A glutamate stands out on one helix of the target, a bacterial KTSC domain-containing protein, in a short stretch where acidic side chains sit between pairs of phenylalanines.

Target sequence: MIVKFKGNSLGYSDLSEDQLYCVIGIEADHFRLLNDSGKPYLYPPEGFDIVDPREPEDWINQFGENGERYSYPGPLNQVGFFEDFFDRKHQQVSMFWRIVNRNLSKAA

The binder is a 123-residue nanobody, which starts as: QVQLQESGGGLVQAGGSLRLSCAASGRTSSLKAMGWFRQAPGKEREFVTAIRWSDGSTNYADSVKGRFTISRDNAKNTAYLQMNSLKPEDTAVYYCAGLRTDVPLNYKFFLYWGQGTQVTVSS

This is the structural model for those sequences.
Amino acid sequence: MIVKFKGNSLGYSDLSEDQLYCVIGIEADHFRLLNDSGKPYLYPPEGFDIVDPREPEDWINQFGENGERYSYPGPLNQVGFFEDFFDRKHQQVSMFWRIVNRNLSKAA
Amino acid sequence: QVQLQESGGGLVQAGGSLRLSCAASGRTSSLKAMGWFRQAPGKEREFVTAIRWSDGSTNYADSVKGRFTISRDNAKNTAYLQMNSLKPEDTAVYYCAGLRTDVPLNYKFFLYWGQGTQVTVSS
Repeated sequence: MIVKFKGNSLGYSDLSEDQLYCVIGIEADHFRLLNDSGKPYLYPPEGFDIVDPREPEDWINQFGENGERYSYPGPLNQVGFFEDFFDRKHQQVSMFWRIVNRNLSKAA
Repeated sequence: QVQLQESGGGLVQAGGSLRLSCAASGRTSSLKAMGWFRQAPGKEREFVTAIRWSDGSTNYADSVKGRFTISRDNAKNTAYLQMNSLKPEDTAVYYCAGLRTDVPLNYKFFLYWGQGTQVTVSS
């Protein structure tokens, strides 16, 4: 899934207007993507246009009690994964970048 | 995961005061801020106030400025909402909420939610 950021009037200084971003996953209906600082942050979908709606085949889809969507590759789809990633836990940091590098190698 | 537990709701006369508490447990290092939202019958949930965990800076909705005060006790991982000069329009279910660290600076994504506590202000 590829999205385009609509513009900095939304106040996201870590994104560039009209830049395309690859969606790594979806958490509580929010897009997780690598921002301009290389951080996998969550953003509201209203800030983006979807330019390629095709979803990775390795995403596992889950839904919360109110229908909110959760979609990640299996290794990233564990409770607390991104909390551990931002805490610099070696296993989660290594797994995250392994998945990202695998996806980049497929796109090249 | 973070769990949020609210207490302190109830019935109070207009002009009165009430204090809400919200205790956070679990992986509290995931929290950037704690805050309060409220939802009156037939209305959408609205922001009331939040406090940044690291430095204690606060933000208030205009409708509650000067009447409500948010505070924190870092040792207890607890946020408090002191509500003074209560009005009938403050009647709502009040939800404690936790802000994630993995969002942009100017975006408030409240992922963690308490069950809510009823505040009723009689005229």

All structures and binding effects here come from calculation rather than experiment. Numbering is sequential along each chain, not by an antibody scheme, and residues are the binder's unless assigned to the target.

Is the Asp102 to Trp mutant a better binder than the starting design? No, it is predicted to be poorer. A small acid in the CDR3 loop becomes a bulky aromatic, but neither design can be placed reliably on the target, so no contact explains the loss.

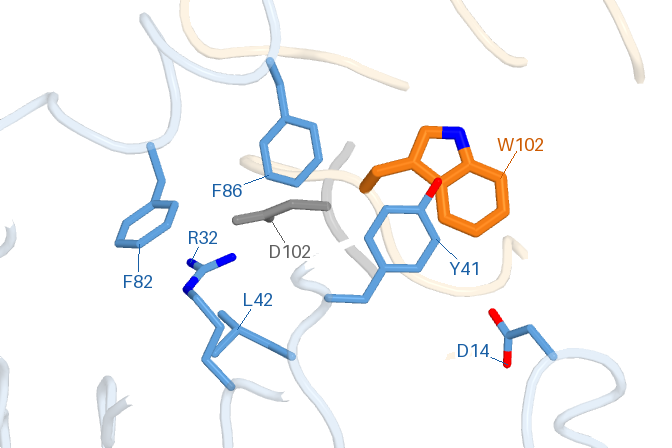
Asp102 to Trp, with the old side chain gray, the new one orange, and target residues including Arg32, Leu42 and Phe86 blue. In every panel, a dashed line is a polar contact in that particular model; a bond that most other predictions lack is treated as absent in the text.

Is binding better after Asp102 to Ile, Phe109 to Lys and Leu111 to Phe, or not? It is computed to be worse. CDR3 becomes more positive, and its position on the target stays uncertain.

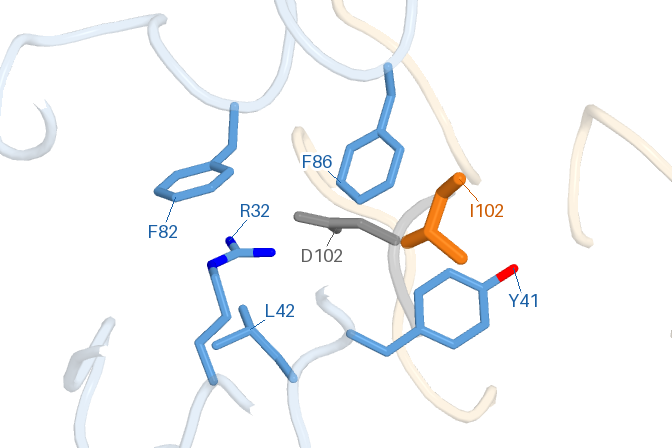
Asp102 to Ile, with target Arg32, Leu42 and Phe86.

How is binding affected by Lys32 to Arg with Val103 to Gly? Negatively, the prediction says. CDR1 keeps its charge and CDR3 loses a branched side chain, with no dependable interface to interpret.

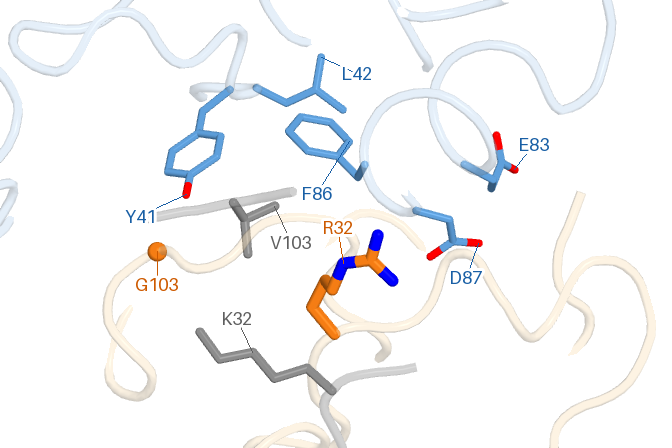
Lys32 to Arg and Val103 to Gly, with target Tyr41, Leu42 and Glu83.

True or false: Ser29 to Val with Arg100 to Tyr weakens predicted binding? True. CDR1 loses a hydroxyl and CDR3 trades a charge for a ring, but the geometry is too doubtful to supply a reason.

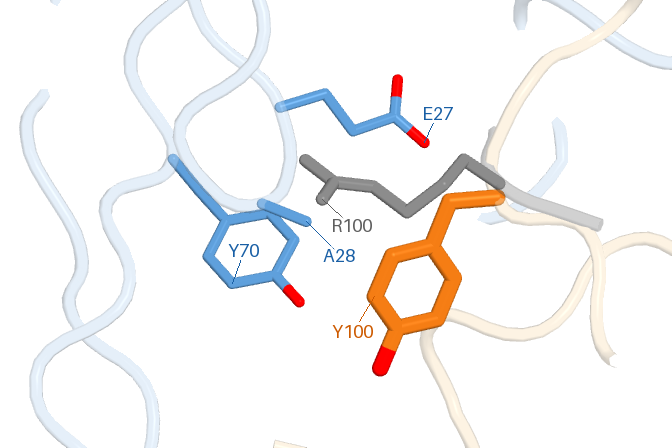
Arg100 to Tyr, overlaid on the new pose, with target Glu27, Ala28 and Tyr70.

Gain, loss or no change from Arg27 to Gln, Ser30 to Asp and Tyr107 to Met? A predicted loss. CDR1 turns more negative and CDR3 gives up an aromatic, again without a settled pose.

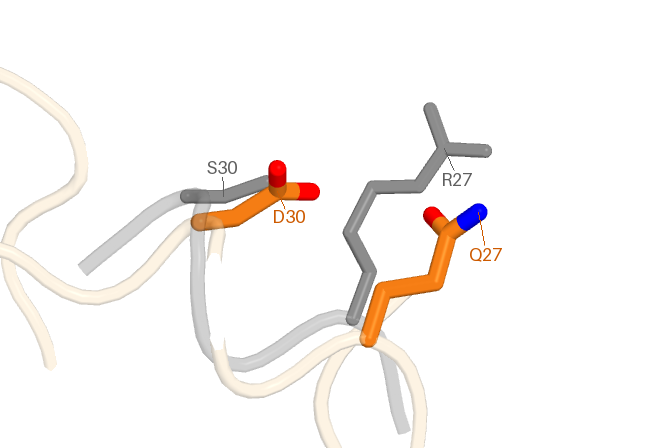
Arg27 to Gln and Ser30 to Asp, overlaid, with no target residue close enough to draw.

Do Arg27 to Ile, Ser29 to Arg and Tyr107 to Leu make a better binder? No, a poorer one is expected. CDR1's arginine moves two places along and CDR3 loses a ring; their contacts remain unknown.

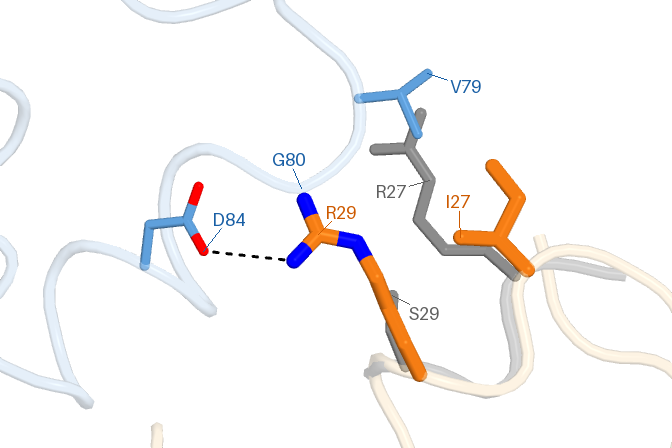
Arg27 to Ile and Ser29 to Arg, overlaid, with target Val79, Gly80 and Asp84.

Is binding better after Arg27 to Lys and Tyr112 to Gln? No, it is modelled as worse. CDR1 keeps its charge and CDR3 swaps a ring for an amide, with no trustworthy pose to explain the result. The starting sequence remains the best design so far.

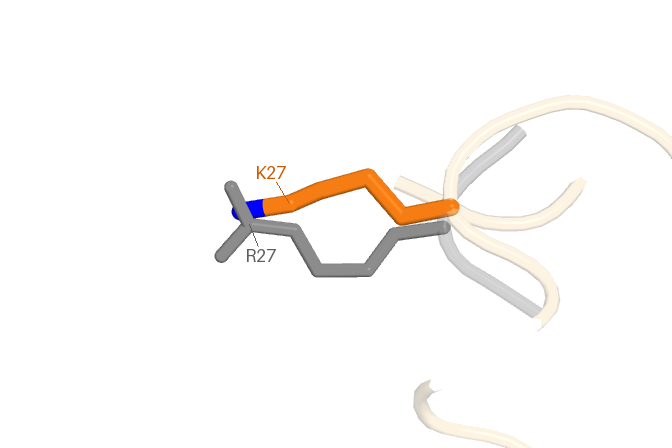
Arg27 to Lys, overlaid, with no target residue within drawing range.

How do Arg52 to Asn and Val103 to Gln affect binding? Positively, with a large predicted gain that makes this the best design so far. There is now a credible pose. Gln103, in CDR3, rests against target Leu42 and hydrogen bonds to its backbone, which a valine side chain cannot do. Asn52, in CDR2, makes no lasting contact. The new bond may anchor the loop to this target strand, but removing Arg52 could also matter, so neither mutation earns the credit alone.

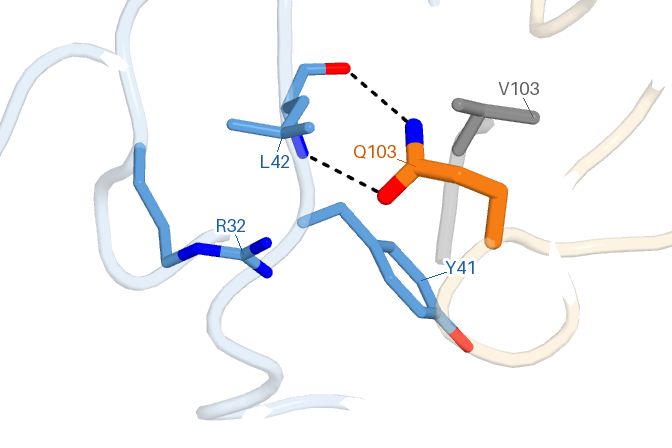
Val103 to Gln, with target Arg32, Tyr41 and Leu42.

True or false: the Arg27 to His mutant binds less tightly than the best design so far? True, as predicted. Arg27, in CDR1, lies against target Val79 and forms a salt bridge with target Glu83, the helical glutamate. Histidine keeps only the first contact, and Asp102 also stops touching that glutamate. Shorter and mostly uncharged, histidine is probably a weaker partner for an acidic helix.

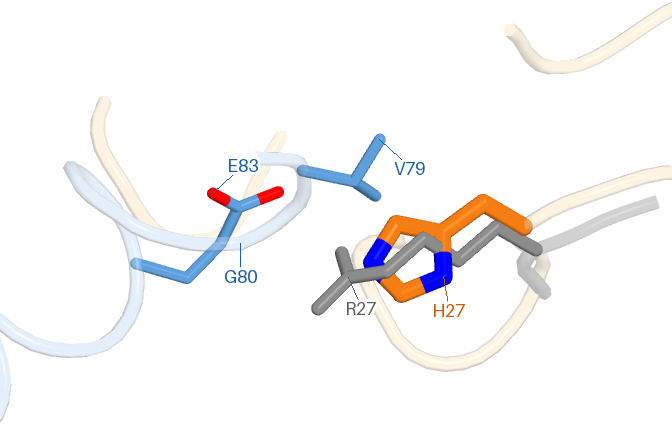
Arg27 to His, with target Val79, Gly80 and Glu83.

Gain, loss or no change from Pro104 to Trp? A large computed loss. The CDR3 proline sits against target Tyr41. Tryptophan instead spreads over target Tyr12, Ser13 and Asp14 and hydrogen bonds to the backbone of target Gly11. The binder shifts, and Arg27 leaves target Val79 and moves its salt bridge from target Glu83 to Asp84. The new contacts do not pay off, perhaps because compact, rigid proline holds the loop in shape.

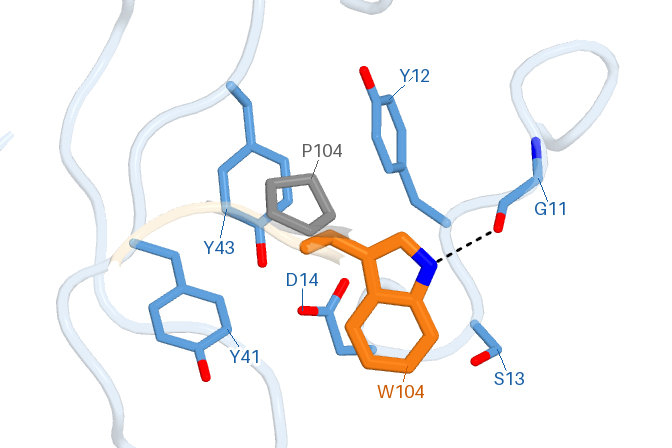
Pro104 to Trp, overlaid, with target Gly11, Tyr12, Asp14 and Tyr41.

Is the mutant with Arg27 to Leu and Ser30 to Gly a better binder? No, it is predicted to be far poorer. Leucine still touches target Val79 but cannot form the salt bridge to target Glu83, which also loses its contact with Asp102 and a faint one with Ser30. This fits a need for charge at position 27, although glycine may loosen CDR1 as well.

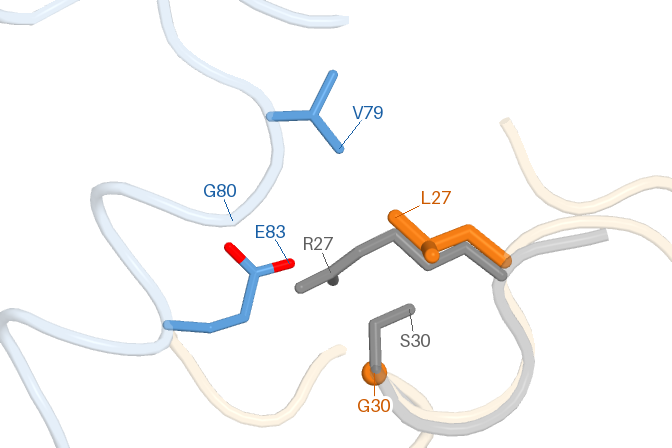
Arg27 to Leu and Ser30 to Gly, with target Val79, Gly80 and Glu83.

Is binding better after Arg100 to Lys, or not? Better, by prediction, and this becomes the best design so far. Arg100, in CDR3, forms salt bridges with target Glu27 and Glu83 while lying near the like charge of target Arg32. Lysine keeps that arrangement, except that it merely packs against target Glu83. Meanwhile, Asp102's negative charge is no longer close to that glutamate's. In this pose, the eased repulsion may outweigh the lost bridge.

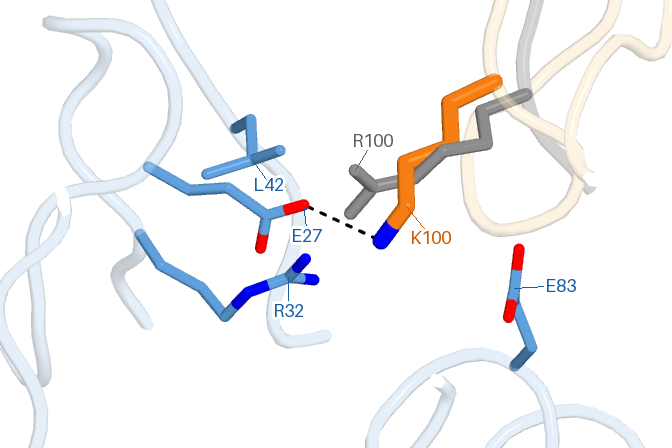
Arg100 to Lys, with target Glu27, Arg32 and Glu83.

How is binding affected by Arg27 to His, Lys32 to Arg and Phe109 to Asp? Very negatively, as modelled. The binder shifts, and His27 touches target Glu83 without arginine's salt bridge. Position 32, previously without a steady contact, just grazes target Tyr41. Phe109 lay against target Tyr12, Tyr41 and Tyr43, whereas Asp109 hydrogen bonds to target His30 and touches target Pro44. Losing Arg27 is a plausible cause, since that mutation hurts alone, but the others may contribute.

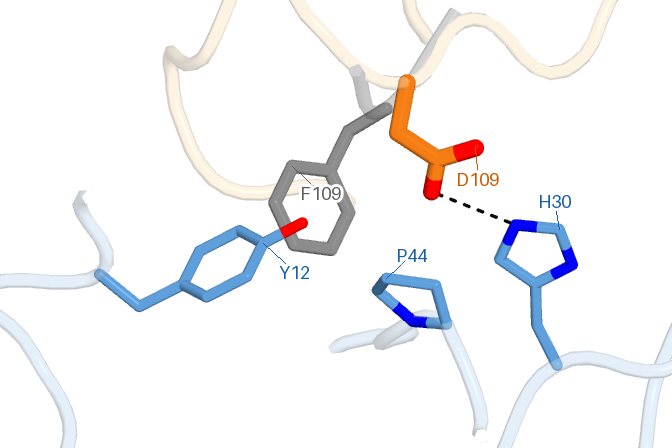
Phe109 to Asp, overlaid, with target Tyr12, His30 and Pro44.

True or false: Lys100 to Arg, Thr101 to Asn and Phe109 to Asp together weaken binding? False; predicted binding is tighter, and all three pass into the best design so far. Position 109 again leaves the target's tyrosines for its His30 and Pro44. Arg100 keeps the bridge to target Glu27, while Asn101 gives up threonine's hydrogen bond to target Glu83 and only brushes target Tyr41 and Phe86.

As the pose shifts, Arg27 loses target Val79 and its bridge to target Glu83, but it and Gln1 now hydrogen bond with that glutamate. Asp109 may work well when Arg27 is there to hold the helix, though no mutant isolates its introduction.

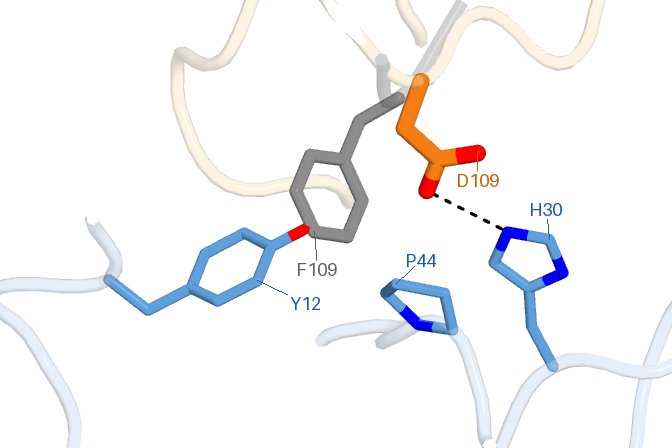
Phe109 to Asp, overlaid, beside target Tyr12, His30 and Pro44.

Gain, loss or no change from Asp109 to Glu? A predicted loss. Glutamate keeps the contact with target Pro44 but loses both the hydrogen bond and the packing with target His30. New hydrogen bonds from Lys32 to target Tyr41 and from Asn106 to the backbone of target Gly11 do not compensate. With charge unchanged, side-chain length is the likely issue.

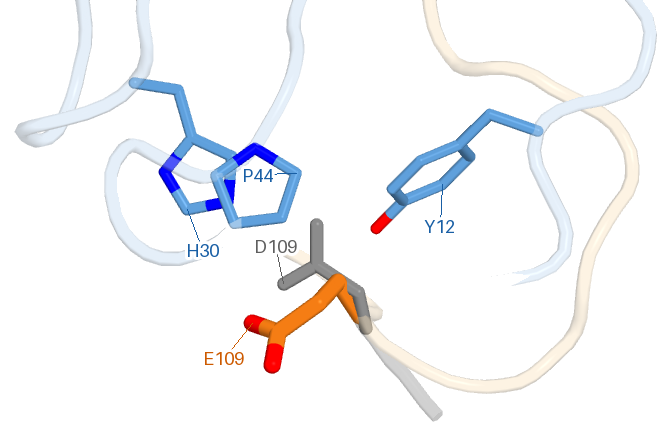
Asp109 to Glu, with target Tyr12, His30 and Pro44.

Do Asp109 to Lys and Leu111 to Lys give a better binder? No, a much poorer one is expected, with no reliable placement. Both original CDR3 residues touch target His30. Long, positive side chains probably suit that ring less well than a short hydrogen-bond acceptor and a hydrophobic neighbour.

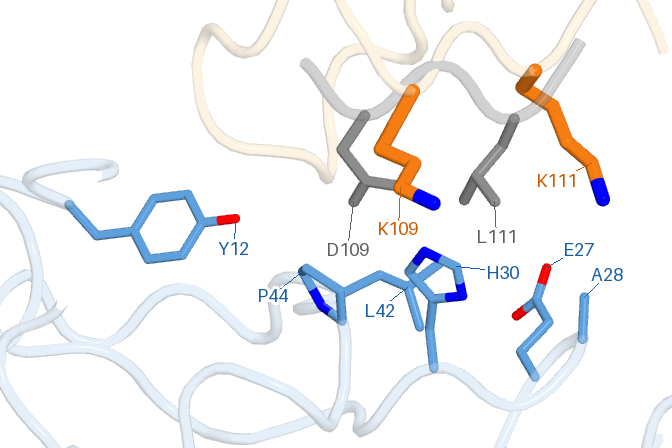
Asp109 to Lys and Leu111 to Lys, with target Glu27, His30 and Pro44.

Is binding better after Arg27 to Val, Asp102 to Ile and Leu111 to Ile? No, it is computed to be far worse, and the pose becomes uncertain. Beforehand, Arg27 forms salt bridges with target Asp84 and Asp87, Asp102 forms one with target Arg32, and Leu111 leans on target His30. Hydrocarbon side chains cannot keep those bridges, a likely explanation, although the blame cannot be divided.

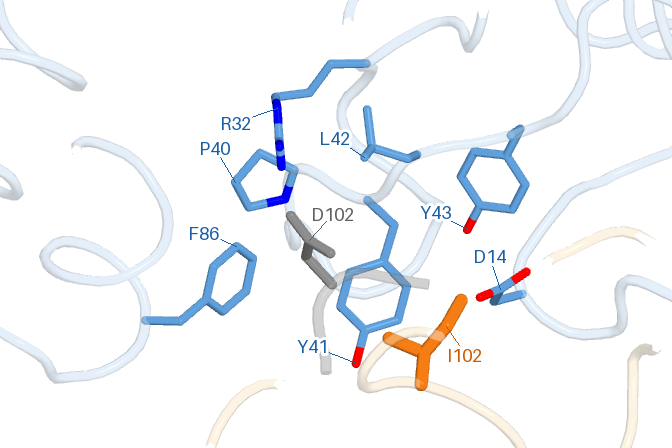
Asp102 to Ile, overlaid on the earlier pose, with target Arg32, Leu42 and Phe86.

How do Gln103 to Gly and Asp109 to Phe affect binding? Negatively, with a large predicted loss and no convincing pose. Gln103 by now only skims target Tyr41 and Leu42, but glycine could make the loop too flexible, and phenylalanine cannot make the hydrogen bond to target His30. Earlier designs dock with Phe109, so its return may not be the whole cause.

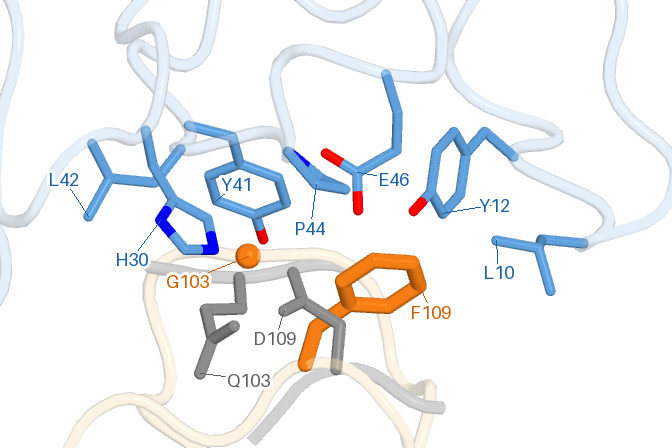
Gln103 to Gly and Asp109 to Phe, with target His30, Tyr41, Leu42 and Pro44.

The best design overall carries Arg52 to Asn, Thr101 to Asn, Val103 to Gln and Phe109 to Asp, with position 100 back at arginine. It is predicted to bind far better than the start, through a confidently modelled interface.

Final sequence: QVQLQESGGGLVQAGGSLRLSCAASGRTSSLKAMGWFRQAPGKEREFVTAINWSDGSTNYADSVKGRFTISRDNAKNTAYLQMNSLKPEDTAVYYCAGLRNDQPLNYKDFLYWGQGTQVTVSS

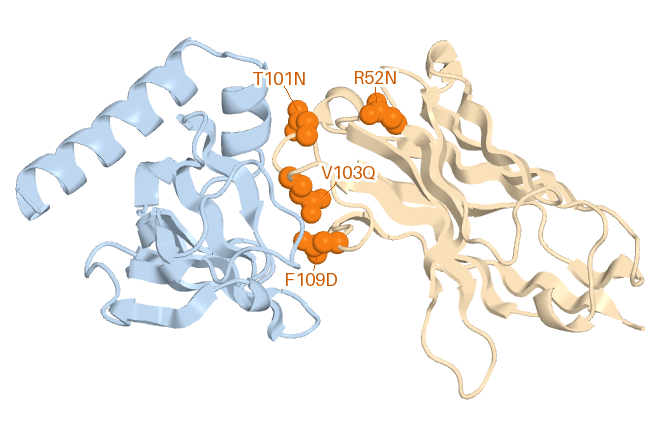
The final complex, with the target pale blue, the binder pale orange, and side chains that differ from the start as orange spheres.

Against this target, the predictions favor complementary charges combined with close packing. They favor arginine at position 27, meeting target Glu83, Asp84 and Asp87 on the acidic helix, where the backbone of Gln1 adds a hydrogen bond. A positive side chain at 100 pairs with target Glu27, and both lysine and arginine appear in improved designs. Asp102 pairs with target Arg32, touches target Phe86 and bonds backbone to backbone with target Leu42.

Further along CDR3, compact Pro104 fits against target Tyr12 and Tyr43, Asn106 hydrogen bonds to the backbone of target Leu10, and short, acidic Asp109 joins hydrophobic Leu111 at target His30. Asn52 and Gln103 are favored as a pair, despite making little contact in the end. The predictions argue against neutral residues at 27, tryptophan at 104 and a longer side chain at 109, and, less directly, against hydrophobic residues at 102 and glycine at 103.